The target is a subunit of assimilatory nitrite reductase from the Haladaptataceae, possibly just one domain of it.

Target sequence: MGGRAEFPEGEGTMVEFDGREIAVFRSGDEFYAVENKCPHQGGPLSDGKVEETSVFCPWHGFEFDLTTGEHSHLGDLCVETYAAFVEDGTVYLSKE

The binder is an antibody Fv, starting from: VH: EVQLVESGGGLVQPGGSLRLSCAASGFDFFLSNMHWVRQAPGKGLEWVAAILKVSRRIYYADSVKGRFTISADTSKNTAYLQMNSLRAEDTAVYYCSRGFDEGSPPVWGQGTLVTVSS VL: DIQMTQSPSSLSASVGDRVTITCRASQDVKYLLAWYQQKPGKAPKLLIYSADTLESGVPSRFSGSRSGTDFTLTISSLQPEDFATYYCQQYYDFRLTFGQGTKVEIK

Here is the predicted structure of the unmutated complex.
Amino acid sequence: MGGRAEFPEGEGTMVEFDGREIAVFRSGDEFYAVENKCPHQGGPLSDGKVEETSVFCPWHGFEFDLTTGEHSHLGDLCVETYAAFVEDGTVYLSKE
Amino acid sequence: EVQLVESGGGLVQPGGSLRLSCAASGFDFFLSNMHWVRQAPGKGLEWVAAILKVSRRIYYADSVKGRFTISADTSKNTAYLQMNSLRAEDTAVYYCSRGFDEGSPPVWGQGTLVTVSS
Amino acid sequence: DIQMTQSPSSLSASVGDRVTITCRASQDVKYLLAWYQQKPGKAPKLLIYSADTLESGVPSRFSGSRSGTDFTLTISSLQPEDFATYYCQQYYDFRLTFGQGTKVEIK
């Protein structure tokens, strides 16, 4: 996907993977990846505010856990997660 | 048409309380993030509080934490700001605002004046 | 919190002048920045959102731009009705923050 330096700490970066938009988030040496489109109406999660391990959709404030893809309070609303890992200074994605 | 109407402002003594209301219409109130923003006479805009109803998150400016409480009643399409322990520096016009909503810009009410003086 | 540093705090200009107002965010706010116009006794009026998108009904002489954390509002040819105070505002963080304002006065 790209070098780890291309992923800013504490915010999302949109990348294309397997024909889909993926939002990648960096916290130190840990990387998280979720589908970029908010399941409600498609708001870009890569533009969302990150608090701890949650990201907030910029349109309505839907909150998703970056580790599980689950919404904090509303039913079965969730986003698909992807594995993100670093090899030799490069970030890779894989479908979980 | 989207409308926000603030009410409940007035003159109050230091240490007193007021509750402001923001009646909303013309949009899905539950989905929208609501804010209070104030402007002291001759001063700039200062954000006060936010409520994100879908995530159940509430945020306050440091200047009002512990004294003000934002809330909402979805059955009445109304947001509230309960202001306790009021100080002279809380004197301002208080606006409610609906935040950005999927390509729709923020909407502001016309404001309600709160005056805190002895 | 995200600080918005707006400059200048005031300026004097003549009708027809090109006016530029700048805002710098203390951290990345993506394109989630708005510009407001406020006249005395009135609520702020939205001019630009998403850093460079003109609100419906706003004259085309207004424009916005972004370069990283630096944002610019430009009025290409100042009109008499443009004498007002202007504010930038980020909405990336739900703790909204505003620039301190720029008062545009007639020369």
């Amino acid at each position: 996907m790209g070098g780890r330096a291309e992923f800013p700490e504490g915010e999302g970066t949109m990348v294309e993977f397997d024909g889909r938009e993926i939002a990648v988030f960096r916290s130190g040496d840990e990387f998280y990846a979720v589908e970029n489109k908010c399941p409600h109406q498609g708001g870009p999660l890569s533009d969302g505010k990150v608090e701890e391990t949650s990201v907030f959709c910029p349109w309505h404030g839907f909150e998703f856990d970056l580790t599980t893809g689950e919404h904090s309070h509303l039913g079965d609303l969730c986003v698909e997660t992807y594995a993100a890992f670093v090899e030799d200074g490069t970030v890779y994605l894989s479908k979980e | 048409e989207v409308q926000l109407v603030e009410s409940g402002g007035g003159l109050v003594q230091p240490g007193g309380s007021l509750r402001l209301s923001c009646a909303a219409s013309g949009f899905d109130f539950f989905l929208s993030n609501m804010h209070w923003v104030r402007q002291a006479p001759g001063k700039g805009l200062e954000w006060v509080a936010a409520i994100l109803k879908v995530s159940r998150r509430i945020y306050y400016a440091d200047s009002v934490k512990g004294r003000f409480t934002i809330s909402a009643d979805t059955s009445k399409n109304t947001a509230y700001l309960q202001m306790n322990s009021l100080r002279a520096e809380d004197t301002a016009v208080y606006y409610c605002s609906r935040g950005f909503d999927e390509g729709s810009p923020p909407v502001w009410g016309q404001g309600t004046l709160v005056t805190v003086s002895s | 919190d995200i600080q918005m540093t707006q400059s200048p705090s005031s300026l004097s200009a003549s009708v027809g002048d090109r006016v530029t107002i700048t805002c710098r965010a203390s951290q990345d706010v993506k394109y989630l920045l708005a510009w407001y116009q406020q006249k005395p006794g009135k609520a702020p009026k939205l001019l630009i959102y998403s850093a460079d998108t003109l609100e419906s009904g706003v004259p085309s002489r207004f424009s916005g731009s972004r370069s990283g954390t630096d944002f610019t509002l430009t009025i290409s040819s100042l009109q008499p009705e443009d004498f007002a105070t202007y504010y930038c505002q980020q909405y990336y963080d739900f703790r909204l923050t505003f620039g301190q304002g720029t008062k545009v006065e007639i020369k």

The target site combines a histidine-rich, aromatic patch (H40, F56, W59, H60, F62, H71, H73) with charged residues (E11, D47, K49, E51, E63). Numbering runs sequentially along each chain, and residues not labelled heavy-chain or light-chain belong to the target. Every structure and binding verdict here comes from computation, not experiment. The starting design is the first lead, and each mutant is built on and compared with the current lead.

Bearing heavy-chain L31D and light-chain F94G, the binder is predicted to bind far less strongly. The original leucine rests against target H40 and F62, and the phenylalanine against F56. The mutant cannot be placed reliably, but trading these hydrophobic side chains for a charge and a gap plausibly costs packing.

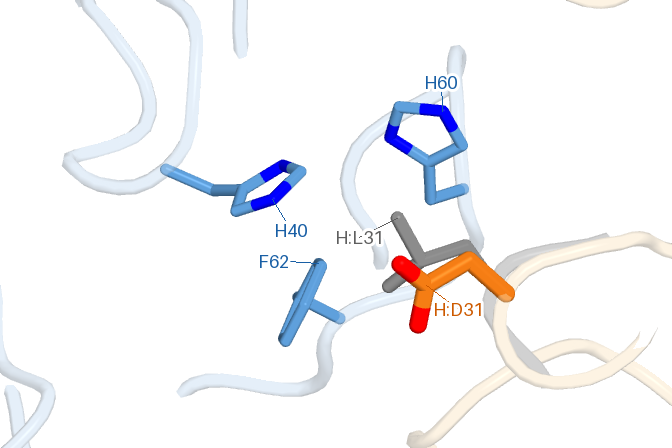
Heavy-chain L31D, overlaid on the earlier pose near H40, H60 and F62, with the old side chain gray, the new one orange and target residues blue. In every panel, a dashed line is a polar contact in that particular model; only those that persist from model to model count as bonds in the text.

The binder receives heavy-chain F100D and light-chain D28S/Y92Q/D93T, and predicted binding declines. In the lead, light-chain Y92 lies along target G48 and K49 and hydrogen-bonds to the G48 backbone. Losing that ring may matter, though the mutant's uncertain placement leaves the cause open.

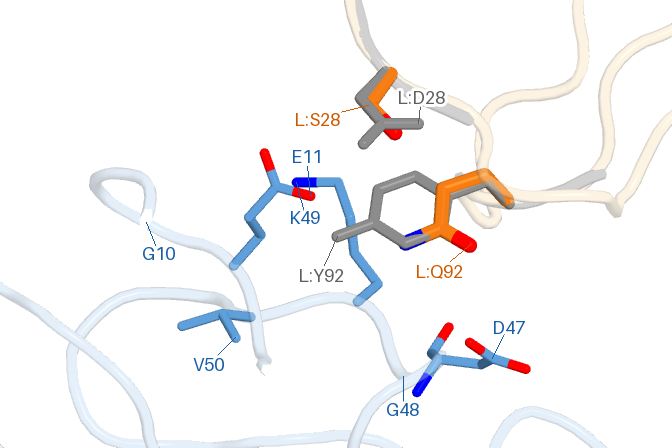
Light-chain Y92Q and D28S, overlaid on the earlier pose near target E11, D47, G48 and K49.

Mutant heavy-chain S55Q/E102G is modelled as a weaker binder. The serine hydrogen-bonds to the target G61 backbone, while the glutamate touches Q41 and W59. No dependable pose emerges, but glutamine may be too long for the serine's niche.

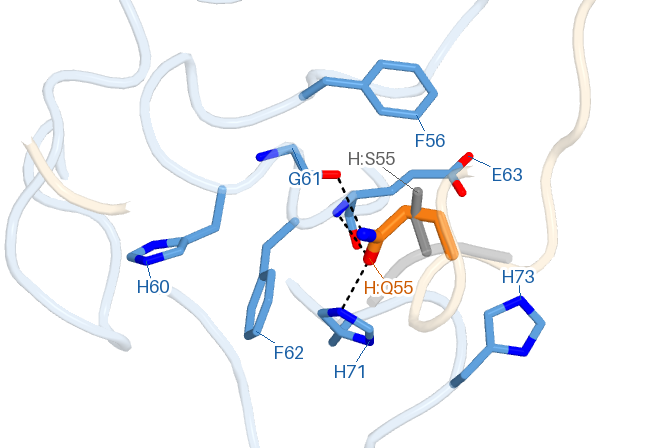
Heavy-chain S55Q near target F56, G61 and H73.

The computed outcome of heavy-chain L52I with light-chain Y92R/D93Y/F94H is a greatly destabilized complex. Heavy-chain L52 and light-chain F94 both meet target F56, and light-chain Y92 and D93 meet K49. The new arrangement is unresolved, although disturbing both clusters and adding arginine near a lysine could be costly.

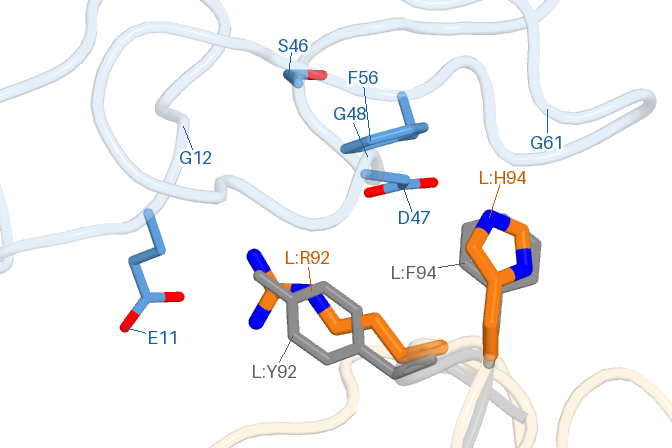
Light-chain Y92R and F94H, overlaid on the earlier pose near target D47, G48 and F56.

Heavy-chain L31F/N33I: a better binder, by prediction. Phenylalanine keeps the leucine's contacts with target H40 and F62 and also reaches H60. Isoleucine settles against H60, which asparagine only grazed. More hydrophobic surface against these rings probably helps, and the pair becomes the current lead.

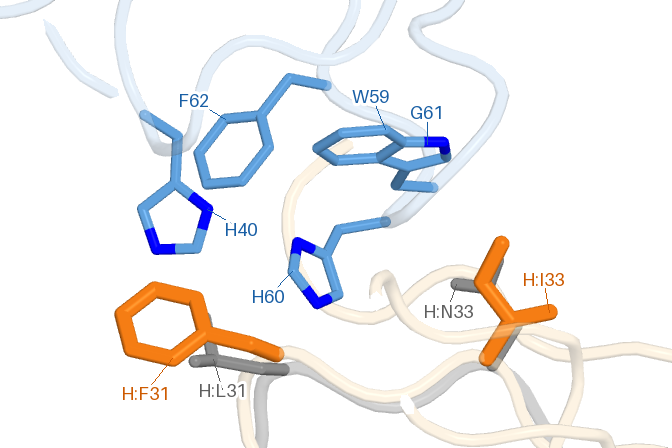
Heavy-chain L31F/N33I beside target H40, H60 and F62.

Bearing heavy-chain V54E/D101E/E102P and light-chain Y92W, the binder is predicted to bind more strongly. Heavy-chain E54 keeps the valine's contact with target F62, adds a hydrogen bond to H71, and bonds to H73 through its own backbone. Heavy-chain E101 touches H60 without the aspartate's hydrogen bond, and P102 of the same chain stays against W59. Light-chain W92 still covers G48 and K49 and gains a hydrogen bond to the D47 backbone. The new polar links may explain the gain, but credit is shared, and all four mutations carry forward.

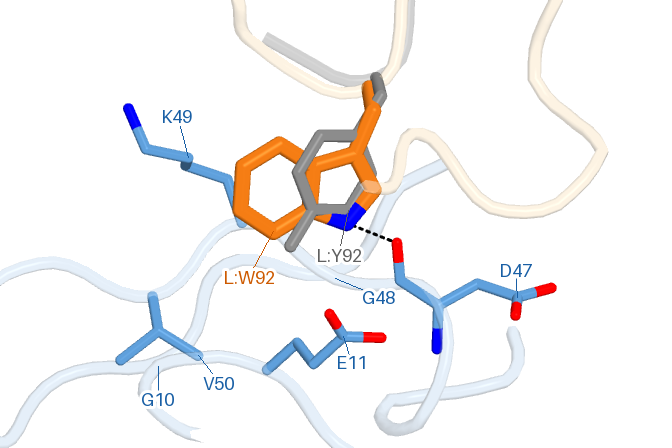
Light-chain Y92W beside target D47, G48 and K49.

Heavy-chain R56T and light-chain D93Y are introduced, and predicted binding falls sharply. In the current lead, the arginine lies against target H73 and the aspartate forms a salt bridge with K49. The mutant has no trustworthy pose, but threonine is much shorter and tyrosine cannot supply the charge.

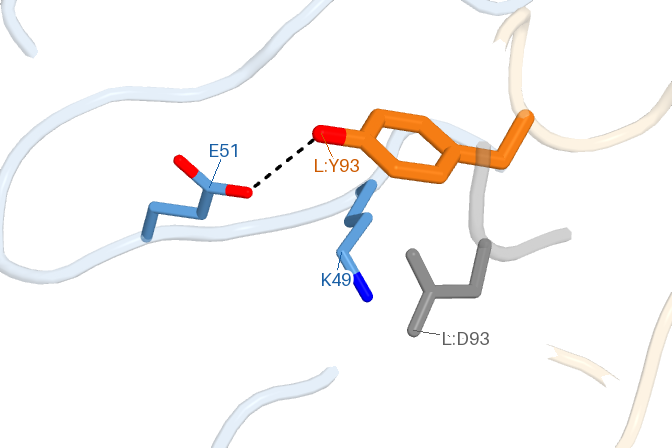
Light-chain D93Y near target K49 and E51.

The mutant with heavy-chain F31S and light-chain K30R is modelled as a severely compromised binder. Serine retains target F62 but loses H40 and H60. Arginine keeps the lysine's links to E11 and G12 and adds a salt bridge with D47 and a bond to the S46 backbone. These additions apparently cannot offset the lost ring and the contacts that slip elsewhere.

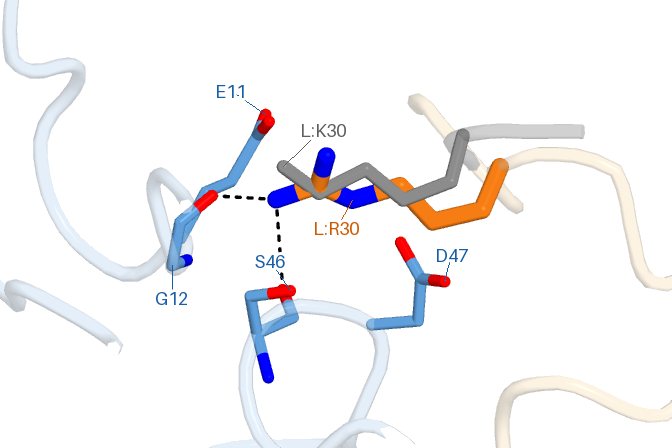
Light-chain K30R among target E11, G12, S46 and D47.

The computed outcome of heavy-chain S55R/E101Q is a much less stable complex, with no reliable placement. The serine's bond to target G61 is again at stake, and the residue against H60 loses its charge. Both larger replacements for serine accompany losses, suggesting limited room.

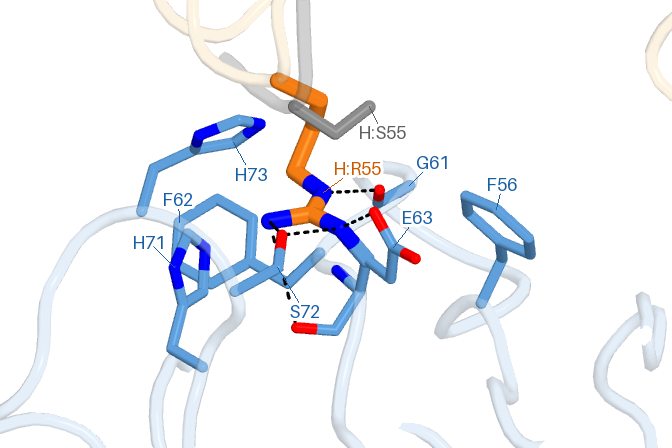
Heavy-chain S55R near target G61, F62 and H73.

Heavy-chain R56Y/F100R/E101D/P102T: a far worse binder, by prediction. Tyrosine fails to keep the arginine's contact with target H73, and heavy-chain E54 loses its backbone bond there. The other new residues only brush the W59 and H60 region, where glutamate and proline sat firmly. Both patches seem to loosen.

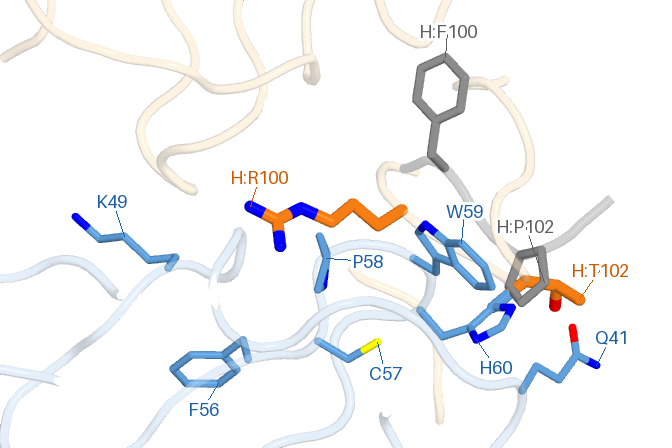
Heavy-chain F100R and P102T near target P58, W59 and H60, with the old binder overlaid on the new pose.

Bearing heavy-chain R57D/F100P, the binder is predicted to bind far less strongly. The arginine leans on target F56 and pairs with E63, so aspartate would likely turn attraction into repulsion. Proline may also distort CDR-H3, though the pose is too uncertain to tell.

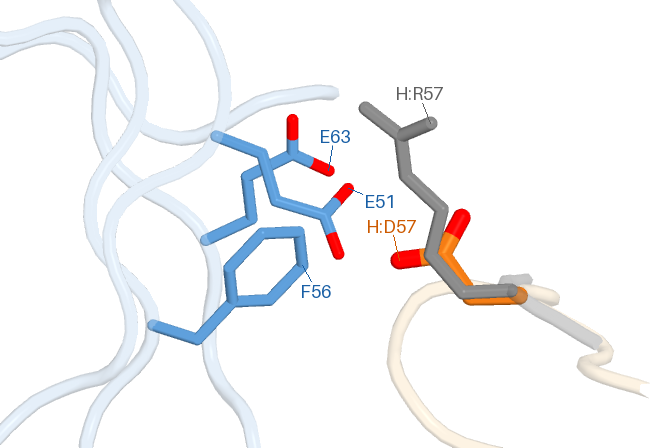
Heavy-chain R57D, overlaid on the earlier pose near target E51, F56 and E63.

The binder receives heavy-chain F31L/R56G and light-chain L32Y/D93F, and predicted binding declines. The pose shifts, with leucine only skimming target H40 and H60, glycine leaving H73, and heavy-chain E54 losing its bond to H71. Light-chain Y32 gains a hydrogen bond to D47, but light-chain F93 touches K49 without a salt bridge. The losses appear to outweigh the gains.

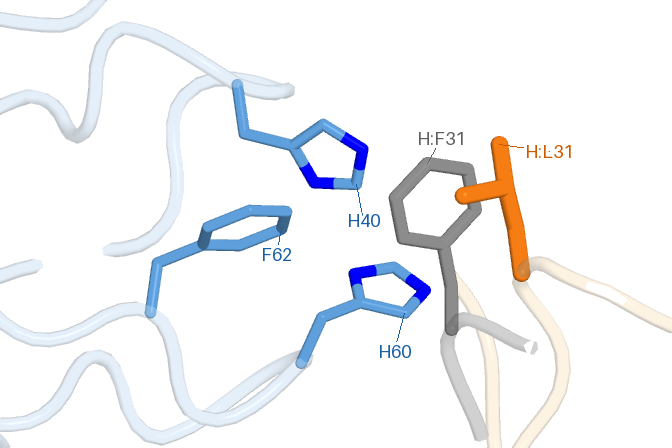
Heavy-chain F31L near target H40, H60 and F62.

Mutant heavy-chain E54I/R56G is modelled as a weaker binder. Isoleucine keeps the contact with target F62, but the bonds to H71 and H73 disappear. Glycine scarcely reaches H73, and heavy-chain S55 loses its bond to G61. Hydrophobic contact alone seems insufficient here.

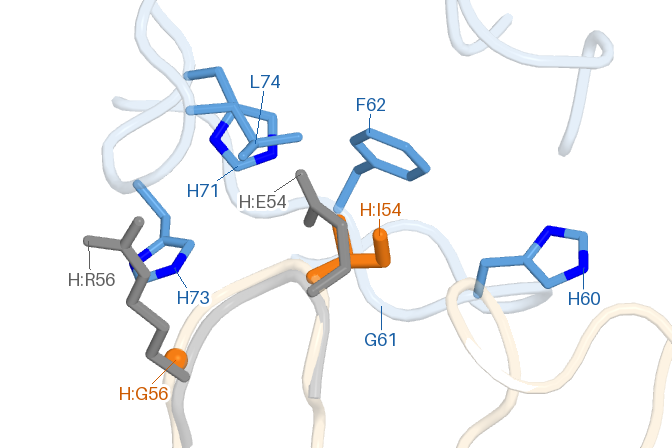
Heavy-chain E54I/R56G near target F62, H71 and H73.

The computed outcome of heavy-chain F31D/E54I is a greatly destabilized complex. Aspartate loses target F62 and only grazes H40 and H60, while isoleucine again forfeits the glutamate's hydrogen bonds. Heavy-chain S55 picks up bonds to E63 and H73, apparently too little to compensate.

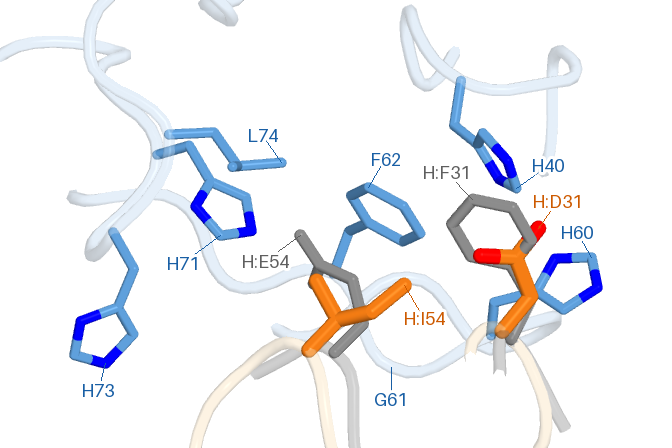
Heavy-chain F31D/E54I near target H40, H60, F62 and H71.

Heavy-chain I33N/E54V/E101D/P106A: a far worse binder, by prediction. The first three mutations restore starting residues at positions facing target H60, F62 and H71, while the proline has no lasting target contact. The mutant cannot be positioned reliably, but the result fits the reverted residues having helped as a group.

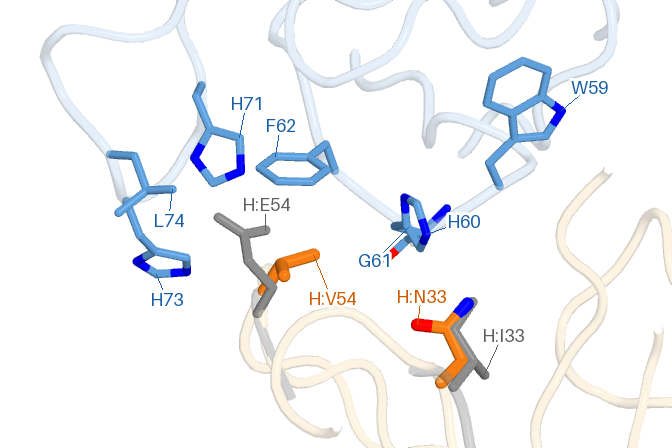
Heavy-chain I33N/E54V, overlaid on the earlier pose near target H60, F62 and H71.

Bearing heavy-chain P102G and light-chain D28S, the binder is predicted to bind more strongly. Glycine gives up most of the proline's contact with target W59. Serine replaces a like-charge encounter with E11 by a hydrogen bond, and light-chain K30 moves its salt bridge from E11 to D47 and gains a bond to the S46 backbone. Relieved repulsion is a plausible cause, but both new residues also appeared in earlier weaker mutants, so context matters. Both are kept.

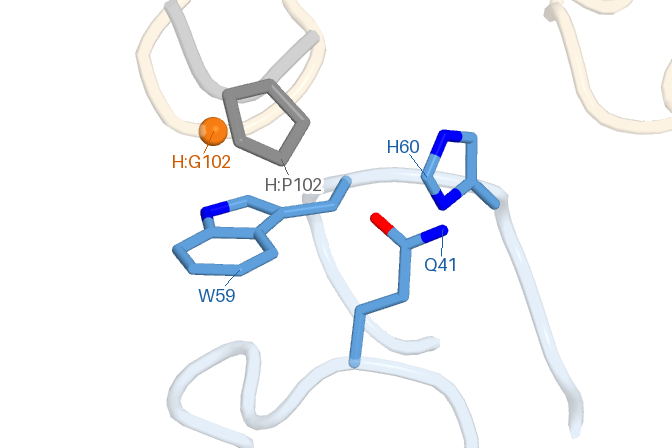
Heavy-chain P102G near target Q41, W59 and H60.

This last mutant is the best overall, carrying heavy-chain L31F/N33I/V54E/D101E/E102G and light-chain D28S/Y92W. It is predicted to bind far better than the start, with moderate confidence in the modelled interface.

Final sequence: VH: EVQLVESGGGLVQPGGSLRLSCAASGFDFFFSIMHWVRQAPGKGLEWVAAILKESRRIYYADSVKGRFTISADTSKNTAYLQMNSLRAEDTAVYYCSRGFEGGSPPVWGQGTLVTVSS VL: DIQMTQSPSSLSASVGDRVTITCRASQSVKYLLAWYQQKPGKAPKLLIYSADTLESGVPSRFSGSRSGTDFTLTISSLQPEDFATYYCQQYWDFRLTFGQGTKVEIK

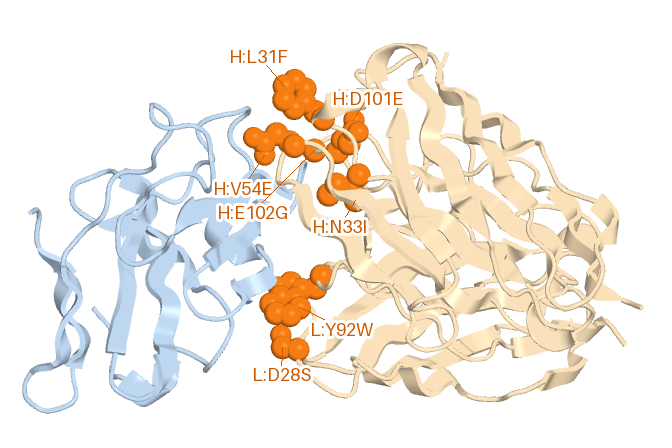
The whole final complex, with the target pale blue, the binder pale orange and side chains that differ from the start as orange spheres.

Since no mutation was tested alone, the preferences for each position are inferences. Against target H40, H60 and F62, the predictions favor an aromatic ring at heavy-chain 31, supported by hydrophobic I33 and by E101 of that chain. Heavy-chain CDR-H2 does best with glutamate at 54 for H71, a small serine at 55 for G61, and arginines at 56 and 57 for H73 and E63. Target F56 suits the hydrophobic heavy-chain L52 and light-chain F94.

On the light chain, the predictions favor neutral, polar S28 beside target E11, positive K30 near D47, aromatic W92 over G48 and K49, and acidic D93 paired with K49. They argue against small or acidic residues at heavy-chain 31, bulk at heavy-chain 55, a purely hydrophobic heavy-chain 54, and giving up the salt bridges to target K49 and E63.